A tyrosine, flanked along its helix by phenylalanine, methionine and leucine, marks this site on a PRD domain-containing protein from Clostridia. Facing it is a 66-residue minibinder with two helices. All structures and binding changes here come from computation, with no measurement to confirm them.

Target: MDSEILERLEILHTSGQISEQDKDRTIKAINYLENKLKIKVEKEMGGMFATHLAKALSRIACNEAIEESSEEAEVAVREHPEILREAEILFEDTLGIKDVPKGEINFIAMYMNLLLNS

Starting binder: SYEELKKLEEEQKKLIEEFAELYAEFMATPPGSPKQEEIGKQIRKVLVMLFIVTQKIVKVKKELSQ

Modelled complex:
């Protein structure tokens, strides 16, 4: 894992924006993406992904998950079911988090796609 | 066409720049504030547009590589 990504996650944790569990889950997710899916989480886009994933996990843990996805986002992601499925697997299988709302899943799927295609 | 690809790549570059600027503003805004929530909404809109443009680029590149 990129050391700058780890440093960003530590700053989020020490500033009180995410919990230790949120940080550990984000690290686990990034390791999964890099090792299993060969998605590189690095550079500025990787840092933004790590930050938004960590904050999404914080929202979910606090019962503040973004529940709804815009119609535009739903249509766009539906045309690419492979990346949507990988985002579902990430939350449910890798992180053990069930019933994650579309608002969180769709945005993580779109982020993953940008990392894969950038 | 190569001209279509160039236009899409210019649009993608502008969206990536806007995304990075919104991200920086988001991180500089107090967590939980109404301003940060509004910036978060803008980031999500730009992400949708960036996703769409990126997929168009992938499609056009595939067509040109025949």
């Amino acid at each position: 894992m990129d050391s700058e990504i780890l440093e960003r996650l530590e700053i989020l944790h020490t500033s009180g924006q995410i919990s230790e569990q949120d940080k550990d889950r984000t690290i686990k997710a990034i390791n999964y993406l890099e090792n299993k899916l060969k998605i590189k989480v690095e550079k500025e886009m990787g840092g933004m992904f790590a930050t938004h994933l960590a904050k999404a996990l914080s929202r979910i843990a606090c019962n503040e998950a973004i529940e709804e996805s815009s119609e535009e986002a739903e249509v766009a992601v539906r045309e690419h079911p492979e990346i949507l499925r990988e985002a579902e697997i990430l939350f449910e299988d890798t992180l053990g988090i069930k019933d994650v709302p579309k608002g969180e899943i769709n945005f993580i799927a779109m982020y993953m796609n940008l990392l894969l295609n950038s | 066409s190569y001209e279509e690809l160039k236009k899409l790549e210019e649009e993608q570059k502008k969206l990536i720049e806007e995304f990075a600027e919104l991200y920086a503003e988001f991180m500089a805004t107090p967590p939980g504030s109404p301003k940060q929530e509004e910036i978060g909404k803008q980031i999500r809109k730009v992400l949708v547009m960036l996703f769409i443009v990126t997929q168009k680029i992938v499609k056009v590149k595939k067509e040109l590589s025949q």

That tyrosine is the target's Tyr111. The binder's first helix lies against target Met48, Thr51 and Lys55, while its second runs past target Phe107, Met110 and Leu114 toward His80. Each variant is made from and compared with the template, the best design so far.

What does F26Y do in the binder's first helix? It is predicted to strengthen binding and enters the template. Both rings rest against target Lys55. A hydroxyl may suit the surroundings of a charged side chain, though no new hydrogen bond appears to explain the gain.

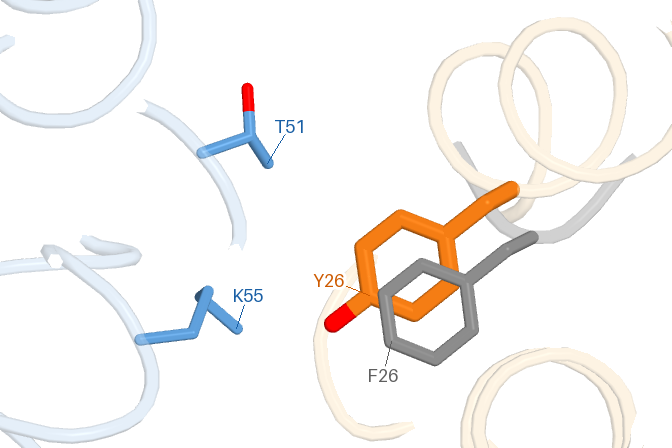
F26Y near target Thr51 and Lys55, with the old side chain gray, the new one orange and target residues blue. Only one of the repeated predictions is pictured each time, with dashes for its possible hydrogen bonds; the discussion ignores those that don't recur across predictions.

How does R44Q/L47E/L50S, in the second helix, fare? This variant is predicted to bind far worse and cannot be placed reliably on the target. In the template, binder Arg44 touches target His52, Ile66 and Phe107, Leu47 meets target Phe107, Met110 and Tyr111, and Leu50 covers target Leu114. Losing two leucines probably outweighs any relief from removing a positive charge near target Arg59, but the three effects cannot be separated.

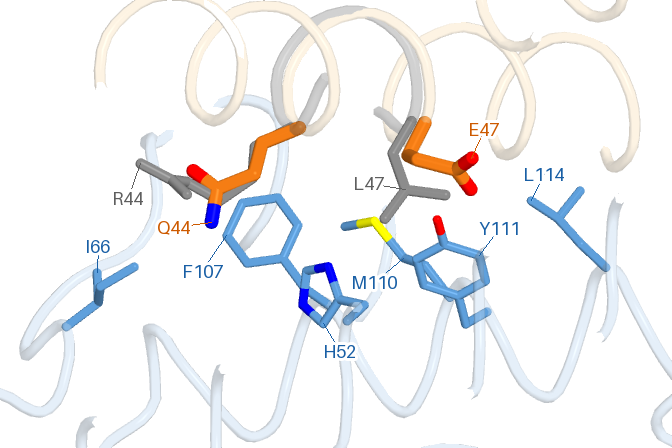
R44Q/L47E, laid onto the earlier design's pose, with target His52, Phe107, Met110 and Tyr111.

What follows from I43V, in the same helix? Binding is predicted to weaken. Binder Ile43 has no consistent partner, whereas valine touches target His52 and binder Leu47 gains target Leu114. These contacts do not explain the loss; valine's lower helix propensity might contribute.

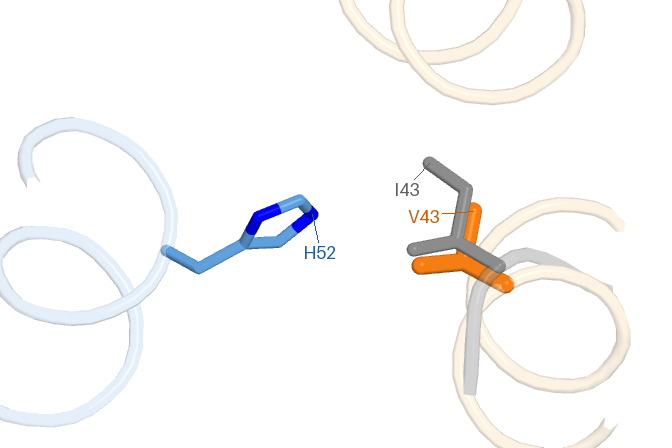
I43V beside target His52.

How does M27L, late in the first helix, compare? It is predicted to bind worse. Methionine reaches target Leu12, while leucine only grazes target Arg8. The shorter, branched side chain seems less able to span that gap.

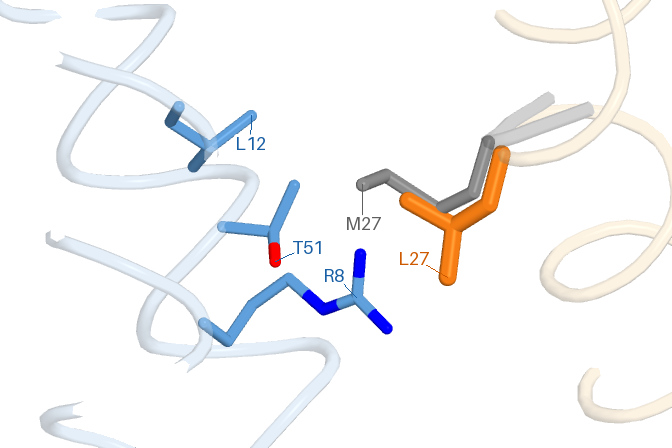
M27L with target Arg8, Leu12 and Thr51.

What happens when T54V swaps a hydroxyl for a methyl in the second helix? The substitution is predicted to weaken binding. Threonine sits against target Leu114, but valine meets target Asn117 instead, and that polar amide is plausibly a poorer partner for a hydrocarbon.

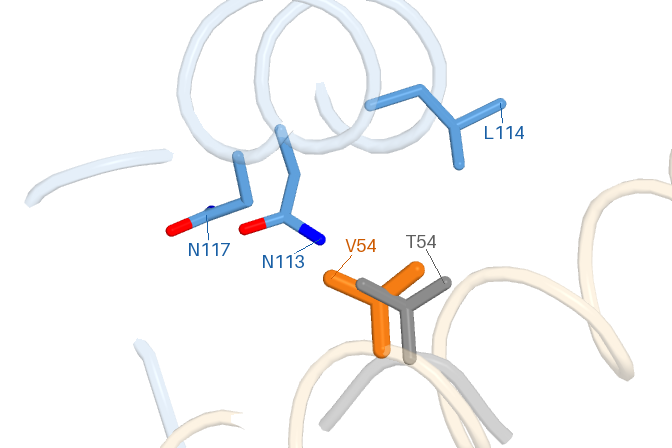
T54V with target Asn113, Leu114 and Asn117.

What comes of E21D/M27L/Q55N, spread over both helices? The variant is predicted to bind better, and all three substitutions carry forward. Binder position 21 has no lasting contact in either form, and Leu27 again gives up target Leu12. Binder Asn55 still touches target His80, but the hydrogen bond that glutamine makes there moves to target Asn113. Since M27L alone is unfavorable, this switch is a plausible source of the gain, although no variant isolates it.

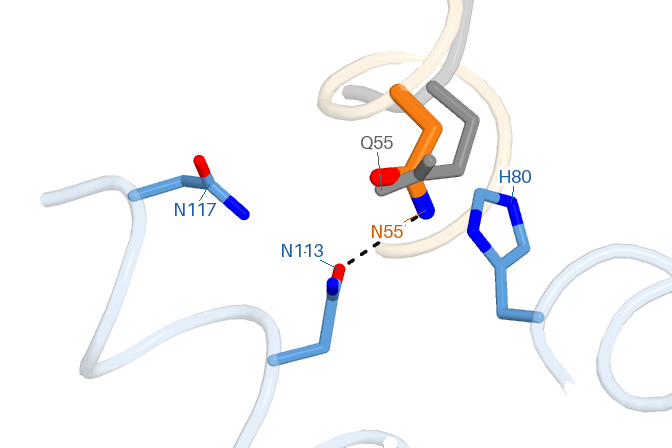
Q55N with target His80, Asn113 and Asn117.

How does the second helix respond to L47Y? The variant is predicted to bind far worse, with no dependable bound arrangement. Binder Leu47 nestles among target Phe107, Met110 and Tyr111, where there is probably too little room for a ring tipped with a hydroxyl.

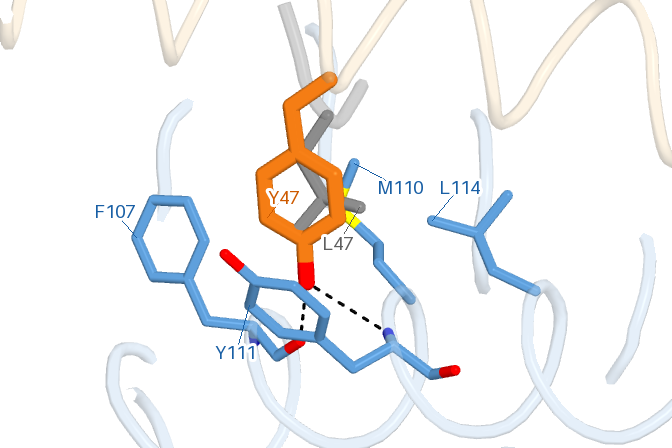
L47Y with target Phe107, Met110, Tyr111 and Leu114.

And F51I, one turn farther along? It is predicted to weaken binding greatly, leaving the binder's placement uncertain. Binder Phe51 spans target Ala76, Val77, His80, Met110 and Asn113. A smaller, branched isoleucine presumably cannot bridge these separate stretches of chain as a broad ring does.

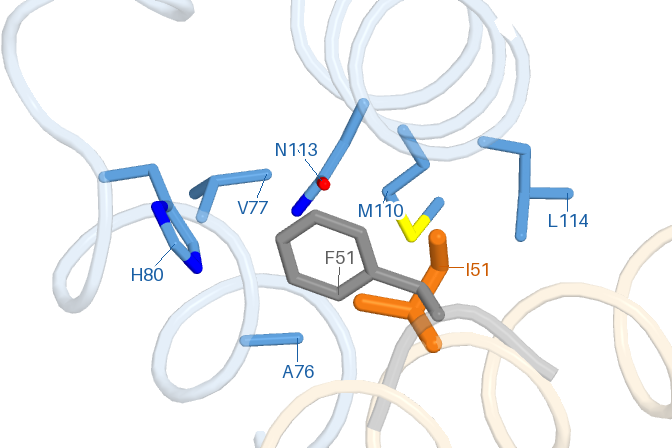
F51I with target Ala76, Val77, His80, Met110 and Asn113.

What is the effect of Y23W in the first helix? Binding is predicted to strengthen, and Trp23 joins the template. Like tyrosine, it lies against target Met48 and Thr51 and hydrogen-bonds to target Tyr111. It loses a hydrogen bond to the target's Met48 backbone but adds contact with His52, while binder Arg44 picks up target Ile66. The larger ring likely covers more surface while still offering a hydrogen-bond donor.

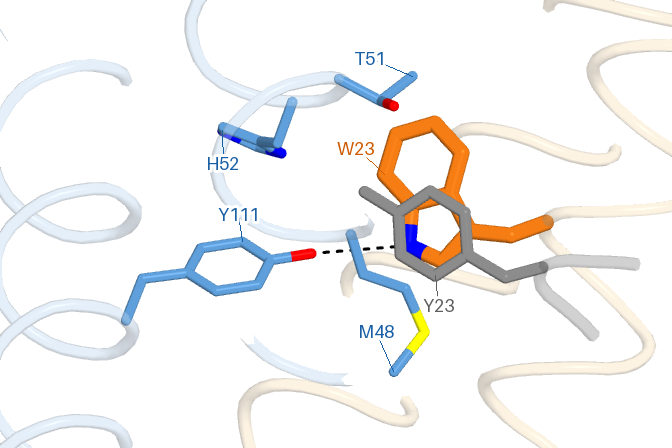
Y23W with target Met48, Thr51, His52 and Tyr111.

What does L47Y do on this updated template? Once again the variant is predicted to bind far worse, and its position on the target is unresolved. In the template, binder Leu47 still occupies the space among target Phe107, Met110 and Tyr111, so the same size limit appears to apply.

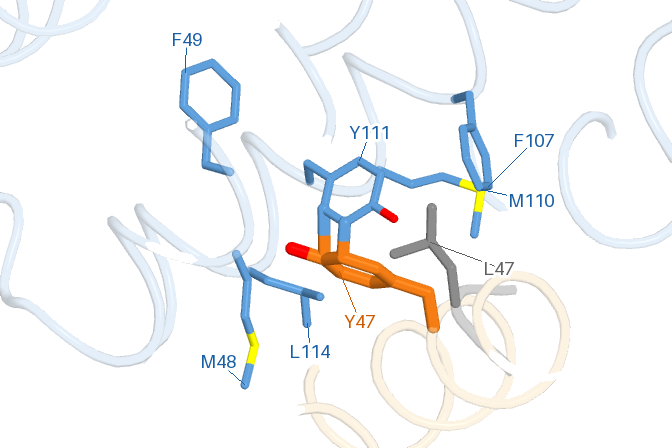
L47Y with target Met48, Phe107, Met110 and Tyr111.

Where does Y26L/L27K/N55A, involving both helices, lead? It is predicted to weaken binding sharply, and no trustworthy complex emerges. It removes the binder's ring at target Lys55, puts a charge where leucine brushes target Leu12, Gln17 and Thr51, and deletes the amide bonded to target Asn113. Any of these could contribute.

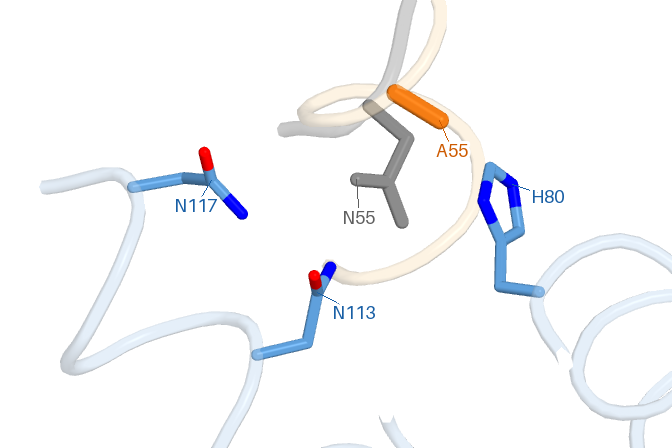
N55A with target His80, Asn113 and Asn117.

What about L50H in the second helix? This variant is predicted to bind far worse. Histidine still touches target Leu114, but the binder shifts. Its Phe19 leaves target Tyr111 and gains Leu114, its Trp23 loses the hydrogen bond to target Tyr111 while meeting Glu44 and Gly47, and its Tyr26 leaves target Lys55. A polar ring on this hydrophobic patch apparently disturbs the seating of the other helix.

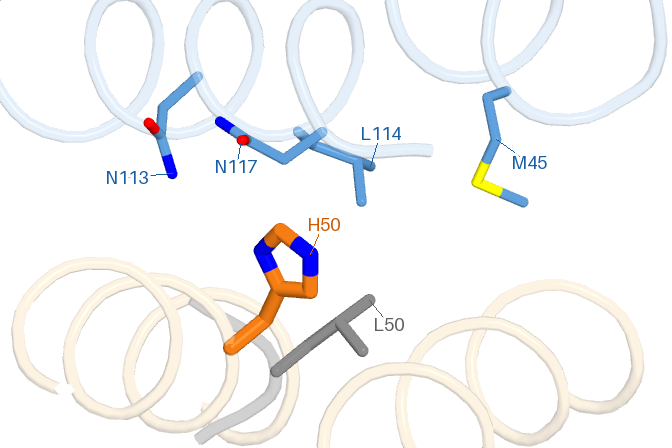
L50H with target Met45, Asn113, Leu114 and Asn117.

How does W23N, in the first helix, turn out? It is predicted to weaken binding. Asparagine keeps target Met48 and hydrogen-bonds to target His52, but loses tryptophan's contact with target Thr51 and its bond to Tyr111. Binder Ile43 and Val48 gain target His52 and Glu72, respectively, which seemingly cannot make up for the missing ring.

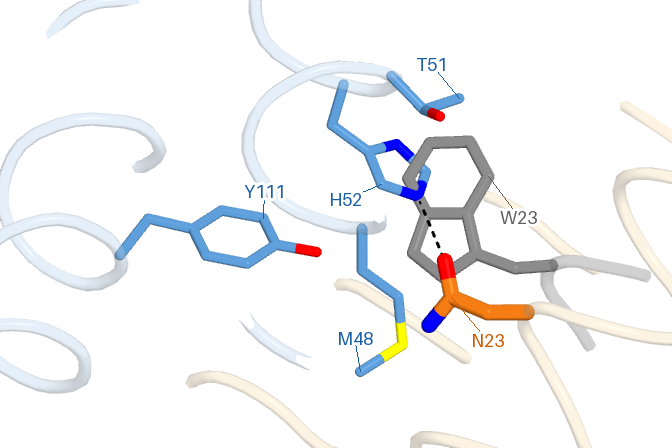
W23N with target Met48, Thr51, His52 and Tyr111.

What results from L50G in the second helix? Binding is predicted to weaken greatly, and the binder finds no reliable seat on the target. Binder Leu50 rests on target Leu114, and glycine has no side chain to take its place. The loss probably reflects that uncovered hydrophobic patch, perhaps together with glycine's tendency to loosen a helix.

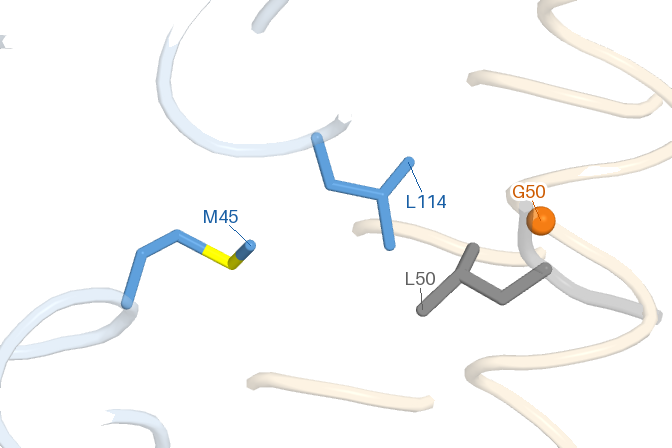
L50G with target Met45 and Leu114.

What does F19L bring to the first helix? The variant is predicted to bind better and becomes the template. Phenylalanine touches target Met45, Met48 and Tyr111, while leucine keeps only Met48. However, binder Ile16, Ala20 and Leu27 now meet target Met45, Glu44 and Leu12, respectively. The smaller side chain may let the first helix settle more closely along its length.

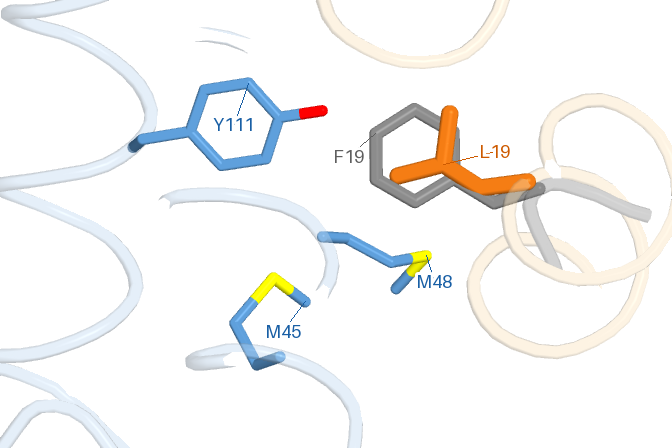
F19L with target Met45, Met48 and Tyr111.

How does A20R/I43Y/N55Y perform across the two helices? It is predicted to bind worse. Binder Arg20 stays against target Glu44, and Tyr43 adds hydrogen bonds to target His52 and Tyr111, but Tyr55 lacks asparagine's bonds to target His80 and Asn113. Binder Trp23 also switches its hydrogen bond from target Tyr111 to Thr51, and binder Tyr26 loses target Lys55. The new interactions may cost more than they supply, though no single substitution can be blamed.

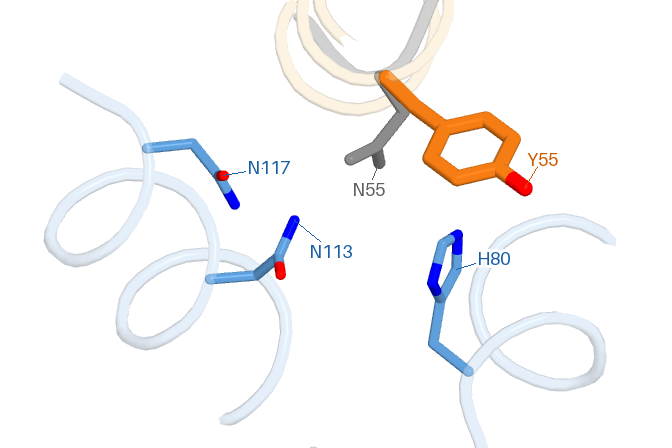
N55Y with target His80, Asn113 and Asn117.

What happens with T29Q in the binder's connecting loop? Predicted binding is about the same, so the template stands. Threonine only skims target Gln17, whereas the variant hydrogen-bonds to it through the backbone at binder positions 27 and 29. Binder Ile16 loses target Met45, perhaps offsetting that gain.

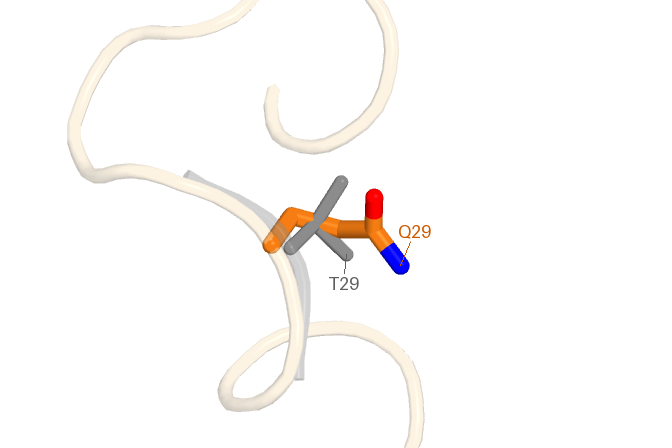
T29Q, with no target residue close enough to be drawn.

Does V48M, in the second helix, alter anything? The variant is predicted to bind about as well and is not kept. Both side chains touch target Glu72, Ala73 and Met110. Methionine loses target Phe107, and binder Ile16 and Ile52 lose target Met45 and Glu72, respectively. The retained packing apparently suffices.

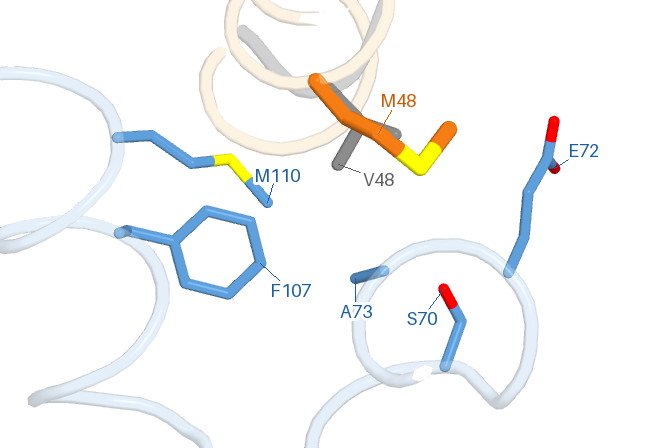
V48M with target Glu72, Ala73, Phe107 and Met110.

And E37D, early in the second helix? Predicted binding is essentially unchanged, and the template keeps Glu37. Neither acid makes steady contact with the target, so shortening the side chain while preserving its charge probably matters little.

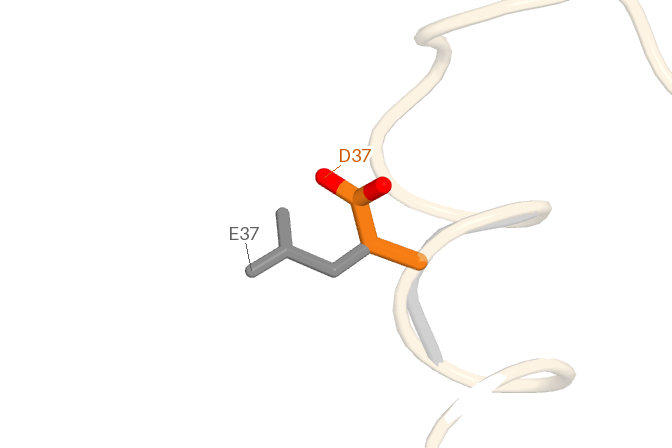
E37D, with no target residue near enough to show.

The best design is therefore F19L/E21D/Y23W/F26Y/M27L/Q55N. It is predicted to bind far better than the starting binder, with a confidently modelled interface.

Final binder: SYEELKKLEEEQKKLIEELADLWAEYLATPPGSPKQEEIGKQIRKVLVMLFIVTNKIVKVKKELSQ

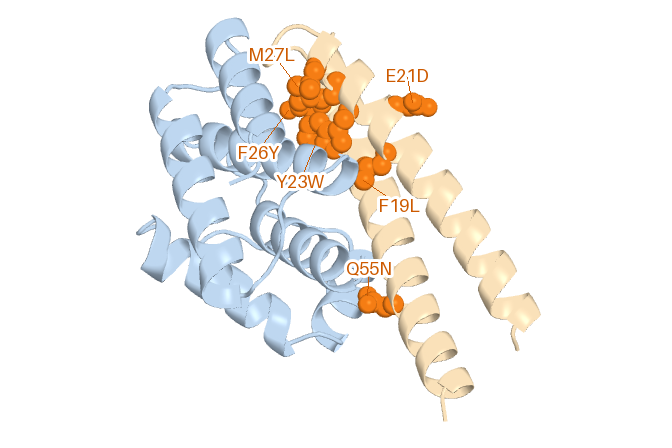
The final complex, with the target pale blue, the binder pale orange and side chains that differ from the start as orange spheres.

The predictions favor a closely fitted hydrophobic face on the binder's second helix: Leu47 among target Phe107, Met110 and Tyr111, Leu50 on target Leu114, and Phe51 reaching across to target Ala76, Val77 and His80. Beside these, they prefer threonine to valine at binder position 54 and are consistent with a short amide at 55 bonding to target His80 and Asn113. Binder position 48 accepts valine or methionine.

On the first helix, they favor leucine over phenylalanine at 19, a large aromatic donor at 23 that covers target Met48, Thr51 and His52 while bonding to Tyr111, and tyrosine at 26 against target Lys55. The clearest things to avoid are a bulky polar ring at binder position 47, a polar or absent side chain at 50, and loss of the ring at 51. Added contacts or hydrogen bonds alone do not ensure better predicted binding.